Engineer: The target is a bacterial PKD domain-containing protein: MSNRRNRFVAPFLLALGIATLSGCGGGNPLDPVINPTTYELTASNAILDPNESFTIEAISTNAGVTGHDFQVEEAGGGTVVQGTGSQTNTARYTAPPTLGTFHVRVRFFRNSEVRATRTFTATVAVASE

The starting design is a 63-residue minibinder: SNNGLPPTKEDEMEMMRATPIYLEFKRLGVLEKLTPEELAKYPPKVVEAVNQYQERKAEKAAQ

Predicted complex (target, then binder):
Amino acid sequence: MSNRRNRFVAPFLLALGIATLSGCGGGNPLDPVINPTTYELTASNAILDPNESFTIEAISTNAGVTGHDFQVEEAGGGTVVQGTGSQTNTARYTAPPTLGTFHVRVRFFRNSEVRATRTFTATVAVASE
Amino acid sequence: SNNGLPPTKEDEMEMMRATPIYLEFKRLGVLEKLTPEELAKYPPKVVEAVNQYQERKAEKAAQ
């Protein structure tokens, strides 16, 4: 007598986690893996002269983002002006005359909800002579 | 880049090492002249900073 389990193992292959969810159409369990939600700055930092400007660009994927805002975190840390029209995901940061490290907070909104917060870091420095 | 996430201690150290190299290139007036081939031998934070400068200098496609 031999006891073979070959034929009954196949039904349990459906338990590989791929088919463990009885989701509806929009609930594909692999969707977050295939189409990840991201919130990014195309550049997270820059080395700038005093009074130099830099365009901060916020990019998101599969996120449903409807708005952004930009704010310099430090008093006297420069200015930021958000773009208009199709460019509201961008802002022009202008470094202060002061040397140092400064931060621009970038928020990604879906309607009225903040979905993510990111930081642009400016190093305001001059070459030594 | 770190996509705007808070920098790690290692990221801060890399930026500290890169900043003087970038500023020396700027003092020498070579920032606009550095090619991708020449930049390949430098730390990534230097390459990123030089690329950003070159893009700003061009004032880019918006001109």
């Amino acid at each position: 007598m031999s006891n073979r389990r070959n034929r009954f193992v196949a039904p349990f292959l459906l338990a590989l986690g791929i088919a463990t969810l009885s989701g509806c159409g929009g609930g594909n369990p692999l969707d977050p893996v295939i189409n990840p939600t991201t919130y990014e700055l195309t550049a997270s930092n820059a080395i700038l002269d005093p009074n130099e400007s830099f365009t901060i660009e916020a990019i998101s994927t599969n996120a449903g983002v409807t708005g952004h805002d930009f704010q310099v975190e430090e008093a006297g840390g420069g200015t930021v002006v958000q773009g208009t029209g199709s460019q509201t995901n961008t802002a022009r940061y202008t470094a202060p005359p002061t040397l140092g490290t400064f931060h621009v907070r970038v928020r990604f909104f879906r309607n009225s909800e903040v979905r993510a917060t990111r930081t642009f870091t400016a190093t305001v420095a001059v070459a030594s002579e | 880049s770190n996509n705007g996430l808070p920098p790690t201690k290692e990221d801060e150290m890399e930026m500290m090492r890169a900043t003087p190299i970038y500023l020396e290139f700027k003092r020498l007036g070579v920032l606009e002249k550095l090619t991708p081939e020449e930049l390949a031998k430098y730390p990534p934070k230097v390459v990123e900073a030089v690329n950003q400068y070159q893009e700003r200098k061009a004032e880019k496609a918006a001109q």

How does it sit?

Analyst: Every structure and binding outcome here is computed, not measured. The binder's N-terminal loop lies against target Glu40, Leu41, Ser44, Arg118 and Thr119. Helix 1 covers target Ile47 with Met15, Thr19 and Tyr22, while helix 3 brings Gln52 and Arg56 against target Phe54.

Engineer: What's the verdict on Gly4Glu + Leu23Asp in the binder?

Analyst: Strongly unfavourable for predicted binding. Gly4 has a backbone hydrogen bond with target Thr119, and Leu23 rests on target Ala125, Val126 and Ala127. The candidate finds no reliable pose. A charge probably suits that nonpolar patch poorly, but either replacement could be responsible.

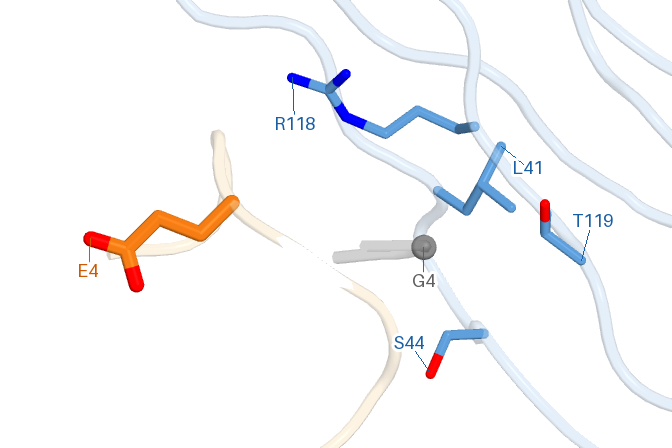
Gly4Glu near target Leu41, Ser44, Arg118 and Thr119, with the old residue gray, the new orange and the target blue. Dashes in these pictures mark polar contacts in a single prediction; the text follows the consensus of the predictions, so the two can differ.

Engineer: Is Glu32Asp + Gln54Arg harmful or helpful?

Analyst: Helpful, the prediction says. Neither the loop's position 32 nor helix 3's position 54 holds a steady target contact before or after, so contacts don't explain the gain. This becomes the current lead.

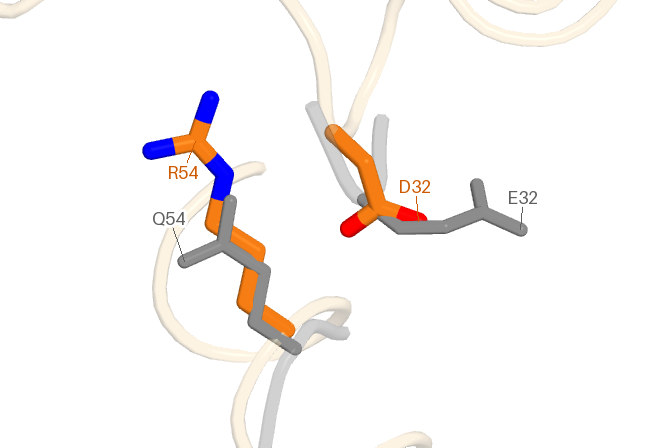
Glu32Asp + Gln54Arg, with no target residue close enough to draw.

Engineer: Say we put in Gly4Asn + Gln52Tyr. Gain, loss, or no real change?

Analyst: A large predicted loss. Gln52 hydrogen-bonds to the backbone of target Asn45 and leans on target Ala46. With it and the loop's glycine replaced, the binder has no dependable placement. Added bulk at either site could be the cause.

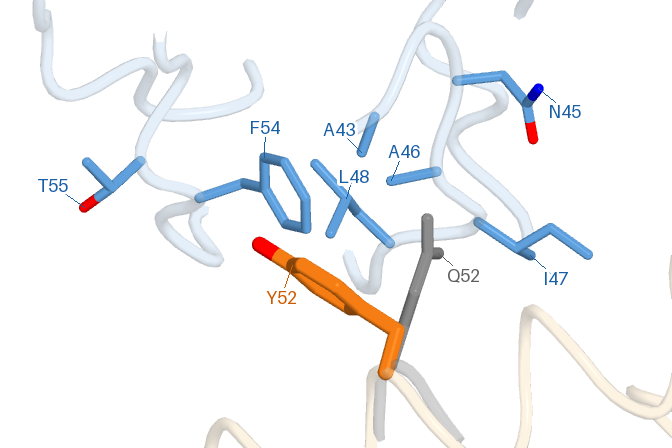
Gln52Tyr overlaid on the earlier pose, near target Asn45, Ala46 and Phe54.

Engineer: What's the verdict on Leu23Val + Gln52Leu?

Analyst: Unfavourable, with much weaker binding expected. No convincing complex forms. Valine may be too short to cover target Ala125 through Ala127, and leucine's side chain cannot hydrogen-bond to target Asn45. The two effects can't be separated.

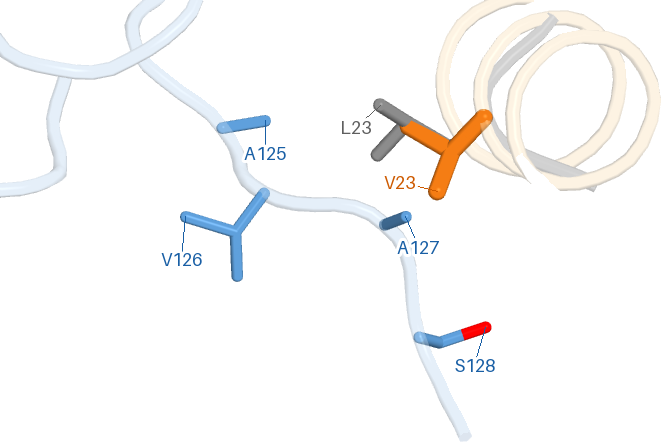
Leu23Val beside target Ala125, Val126 and Ala127.

Engineer: Does Arg27Asp + Ala49Gly hurt or help?

Analyst: It's predicted to hurt. Binder position 27 meets target Ala127 either way, while position 49 loses a faint touch on target Ile47. Glycine may loosen helix 3, or aspartate may repel the target's nearby Glu129.

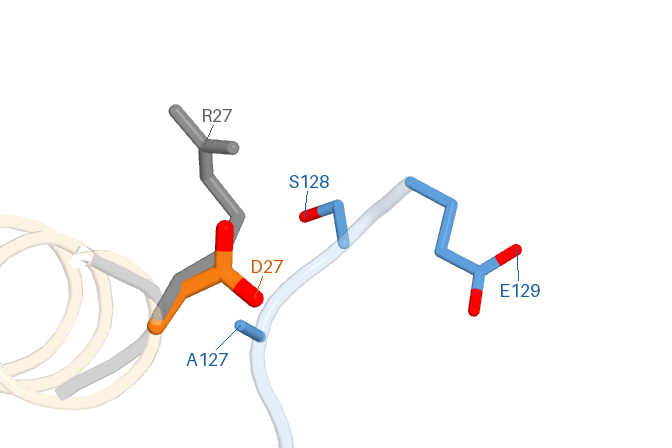
Arg27Asp beside target Ala127, Ser128 and Glu129.

Engineer: Suppose we introduce Asn2Tyr + Tyr22Asp. Gain, loss, or neither?

Analyst: A large loss, as modelled. In the current lead, Asn2 hydrogen-bonds to target Ser44 and Tyr22 covers target Ile47; the candidate has no settled pose. Trading a ring for a charge beside isoleucine looks costly, though the loop replacement may contribute.

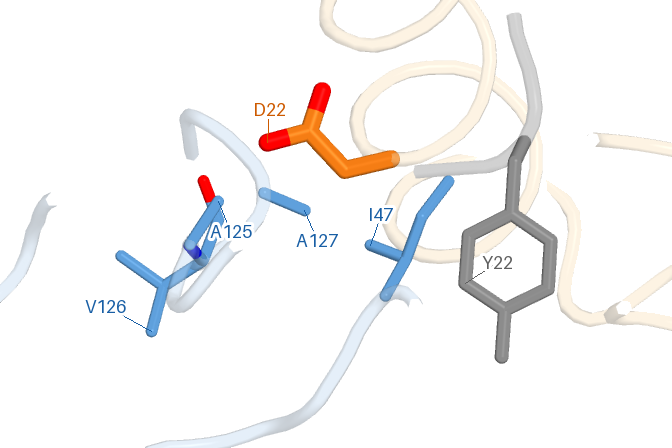
Tyr22Asp overlaid on the earlier pose, near target Ile47 and Ala125.

Engineer: And the verdict on Arg56Phe?

Analyst: Very unfavourable for predicted binding. Arg56 forms a salt bridge with target Glu52 and lies against target Phe54. With phenylalanine there is no reliable pose, suggesting that a ring can't stand in for the charge pair.

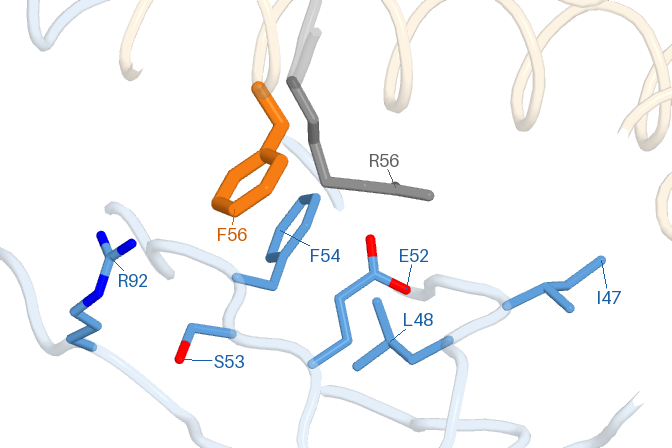
Arg56Phe near target Leu48, Glu52 and Phe54.

Engineer: Is Gly4Ser + Lys26Arg harmful or helpful?

Analyst: Very harmful, by the prediction. Arginine keeps Lys26's salt bridge to target Asp49, but serine loses the backbone bond to target Thr119. The loop rearranges, leaving target Ser44 and Glu40 for new contacts with Ala116 and Arg118. That points toward serine without clearing arginine.

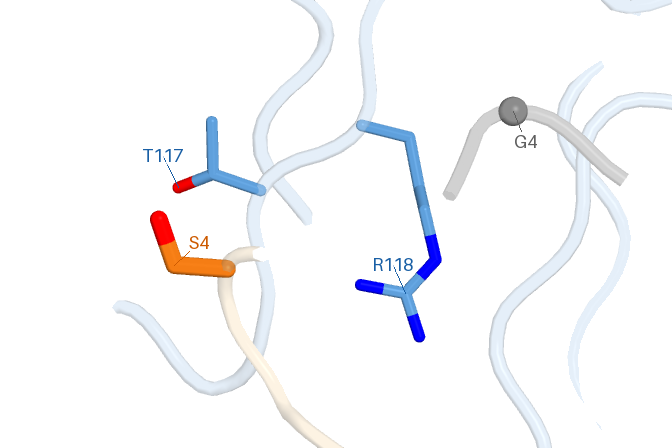
Gly4Ser in the candidate's pose, near target Thr117 and Arg118.

Engineer: Say we build in Met15His + Gln52Thr. Gain, loss, or no real change?

Analyst: A computed loss. Binder position 15 leaves target Ile47 for Asn45 and Thr123, hydrogen-bonding to the latter. Thr52 touches target Ala46 and Phe54 but lacks glutamine's bond to the Asn45 backbone. New hydrogen bonds from binder Glu48 apparently don't compensate.

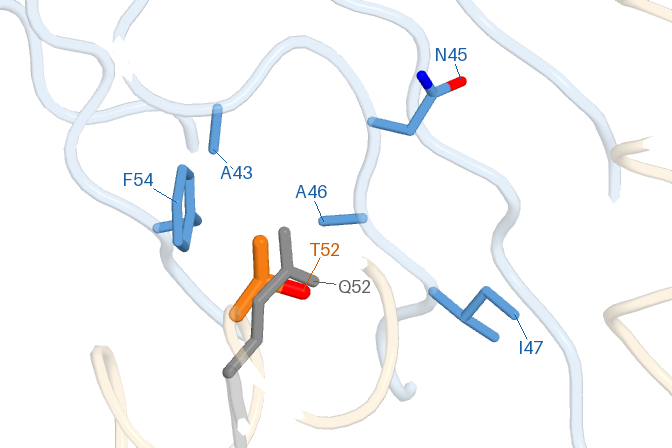
Gln52Thr near target Asn45, Ala46 and Phe54.

Engineer: What's the verdict on Arg56Thr?

Analyst: Unfavourable, with far weaker binding predicted. The binder again lacks a trustworthy placement. Threonine is short and uncharged, so like phenylalanine it cannot form a salt bridge with target Glu52, plausibly their shared problem.

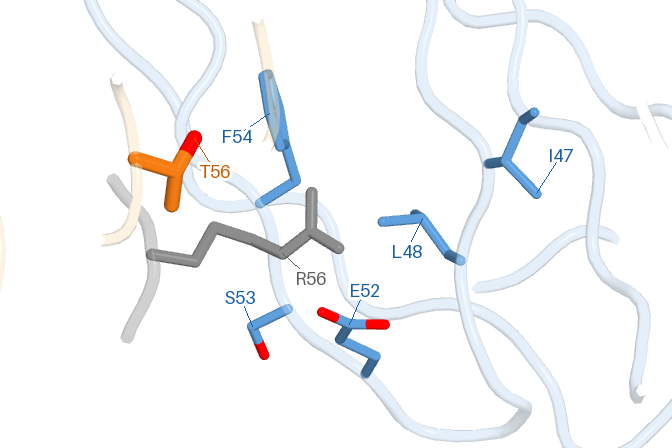
Arg56Thr near target Leu48, Glu52 and Phe54.

Engineer: Would Phe25Leu hurt or help?

Analyst: It's expected to help. Neither side chain at this helix 1 position steadily contacts the target. Leucine might suit the binder's own fold better, but that is a guess. It joins Glu32Asp + Gln54Arg in the current lead.

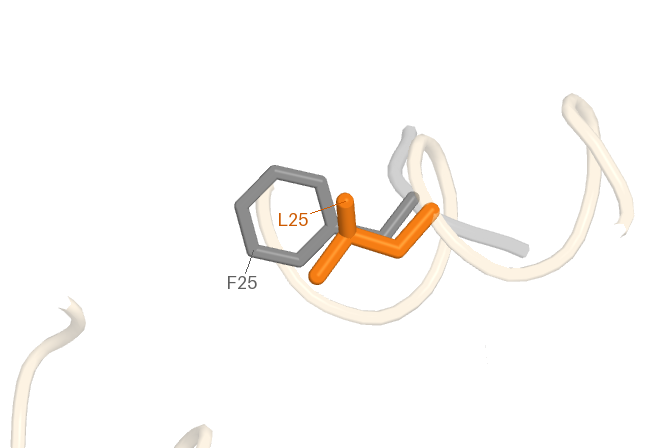
Phe25Leu, with no target residue close enough to draw.

Engineer: With Asn2His + Arg56Glu, is there a gain, a loss, or neither?

Analyst: A large predicted loss. The residues bonding to target Ser44 and Glu52 both change, and no credible pose remains. Glutamate would face Glu52 with a like charge, which fits the other Arg56 results, though histidine's share is unknown.

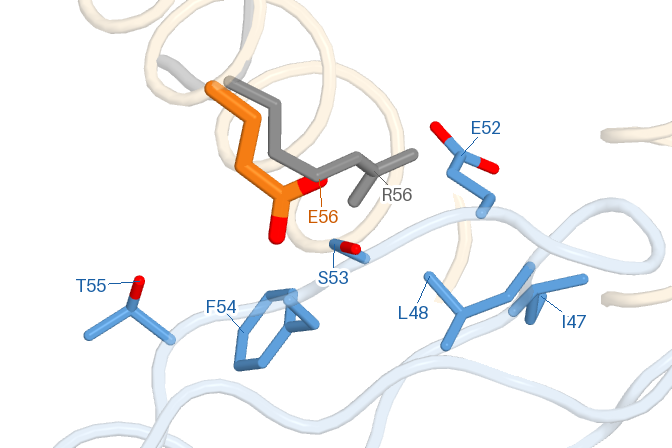
Arg56Glu overlaid on the earlier pose, near target Glu52 and Phe54.

Engineer: Your verdict on Lys9Pro + Pro20Arg?

Analyst: Favourable: predicted binding improves. Neither position has a steady target contact before or after, and some contacts elsewhere disappear, including Asn3's backbone bond with target Leu41 and Arg56's packing against target Phe54. Proline generally suits the start of a helix better than the middle, so helix 1 may be steadier. Both replacements enter the current lead.

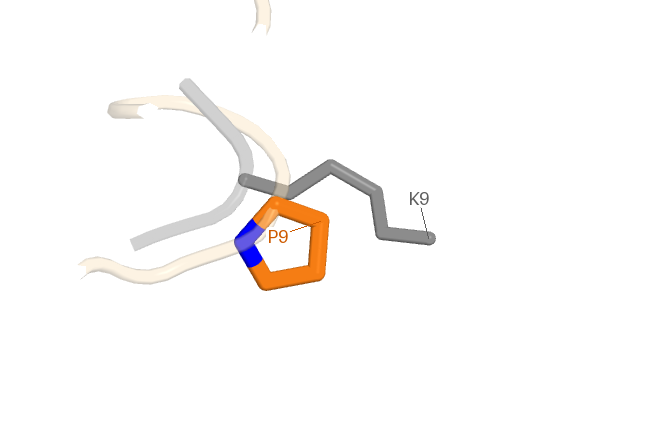
Lys9Pro, with no target residue close enough to draw.

Engineer: Is Gly4Ser alone harmful or helpful?

Analyst: Harmful, as modelled. The backbone bond to target Thr119 gives way to a glancing touch on target Arg118. Binder Asn3 picks up Thr119, but the loop releases target Ser44 and Glu40. Glycine probably permits a backbone shape that other residues resist.

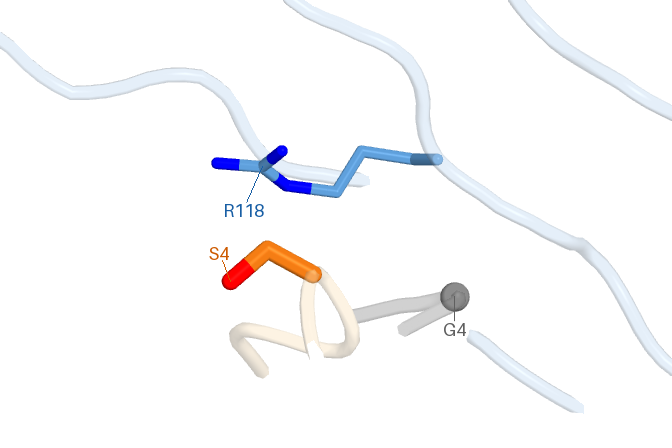
Gly4Ser in the candidate's pose, beside target Arg118.

Engineer: Say we make Asn3Val + Gly4Asn. Gain, loss, or no real change?

Analyst: A predicted loss. The pair gives up target Glu40 and Thr119 and only brushes Thr117 and Arg118. Binder Ser1 and Asn2 lose target Ser44, and Leu5 leaves target Arg118. This again fits a need for glycine, without isolating it.

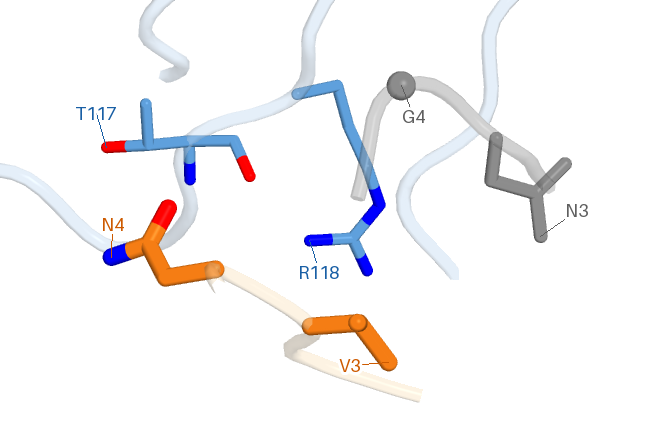
Asn3Val + Gly4Asn near target Thr117 and Arg118.

Engineer: What's the verdict on Tyr22Met + Gln52Phe?

Analyst: Unfavourable, with weaker binding expected. Met22 still reaches target Ile47, and Phe52 meets target Ala43 and Phe54, but the hydrogen bond to target Asn45 is gone. The pose shifts, and the loop loses its bonds to target Ser44. Nonpolar packing seems a poor substitute, though either replacement could drive the shift.

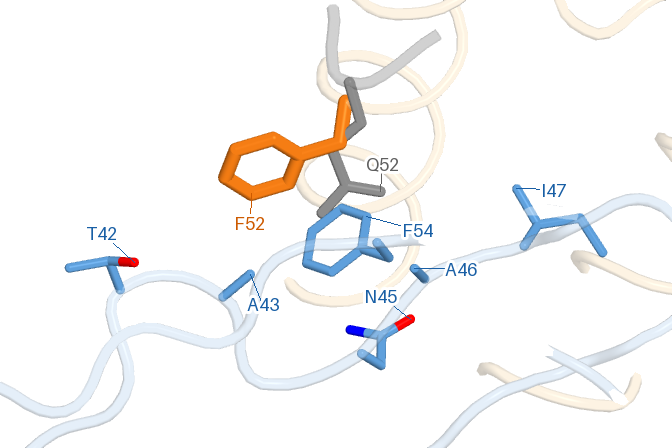
Gln52Phe near target Ala43, Asn45 and Phe54.

Engineer: Does Gln52Glu hurt or help?

Analyst: It's predicted to hurt badly. Glutamate loses the bond to target Asn45 and only grazes that residue and Ala43, Ala46 and Phe54. Its shape is nearly glutamine's, so the likely trouble is a negative charge in place of a hydrogen-bond donor.

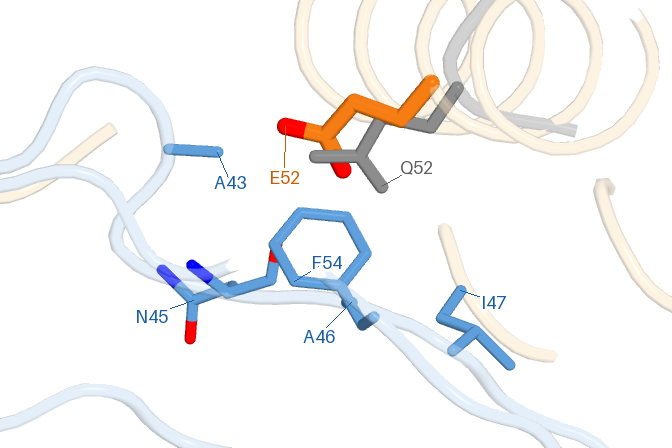
Gln52Glu near target Ala43, Asn45, Ala46 and Phe54.

Engineer: Suppose we try Asn3Ser. Gain, loss, or neither?

Analyst: No real change in predicted binding. Serine trades packing against target Glu40 for light touches on target Leu41, Ser44 and Arg118. Binder Ser1 and Asn2 lose their bonds to Ser44, so those appear dispensable. The current lead stays.

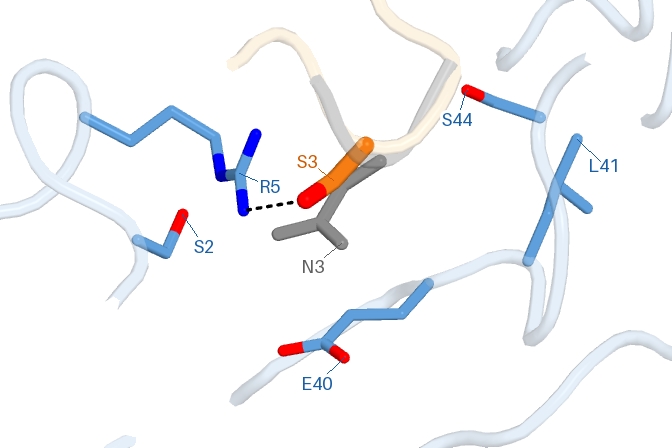
Asn3Ser near target Glu40, Leu41 and Ser44.

Engineer: Which design is best overall?

Analyst: The one carrying Lys9Pro + Pro20Arg + Phe25Leu + Glu32Asp + Gln54Arg, with a confidently modelled interface and far better predicted binding than the start: SNNGLPPTPEDEMEMMRATRIYLELKRLGVLDKLTPEELAKYPPKVVEAVNQYRERKAEKAAQ

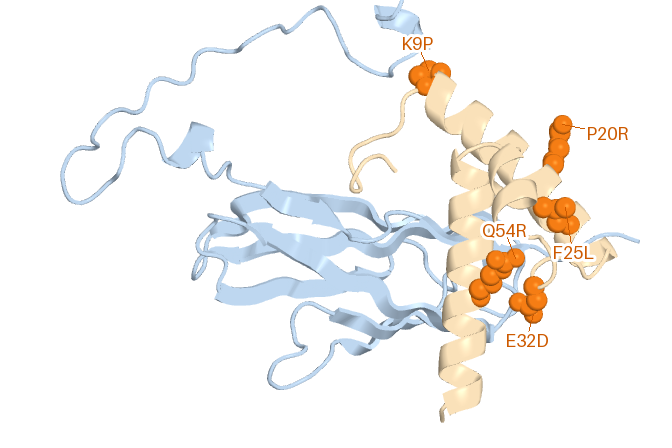
The final complex, with the target pale blue, the binder pale orange and side chains that differ from the start as orange spheres.

Engineer: So what does this target want from a binder?

Analyst: The predictions favour glutamine at 52 to hydrogen-bond with the backbone of target Asn45, arginine at 56 to pair with target Glu52, and glycine at 4 to lie against target Thr119. Single replacements support all three.

They also appear to favour Met15 and Tyr22 over target Ile47, and Leu23 across target Ala125 through Ala127, though that evidence comes from paired replacements. Lys26 supplies a positive charge for target Asp49, and position 3 tolerates serine.

They argue against a side chain at 4, an acid at 52, and losing the positive charge at 56, and probably against acids on the nonpolar patches. Every predicted gain comes from positions without steady target contacts, so the favoured approach is to keep the interface residues and refine the scaffold behind them.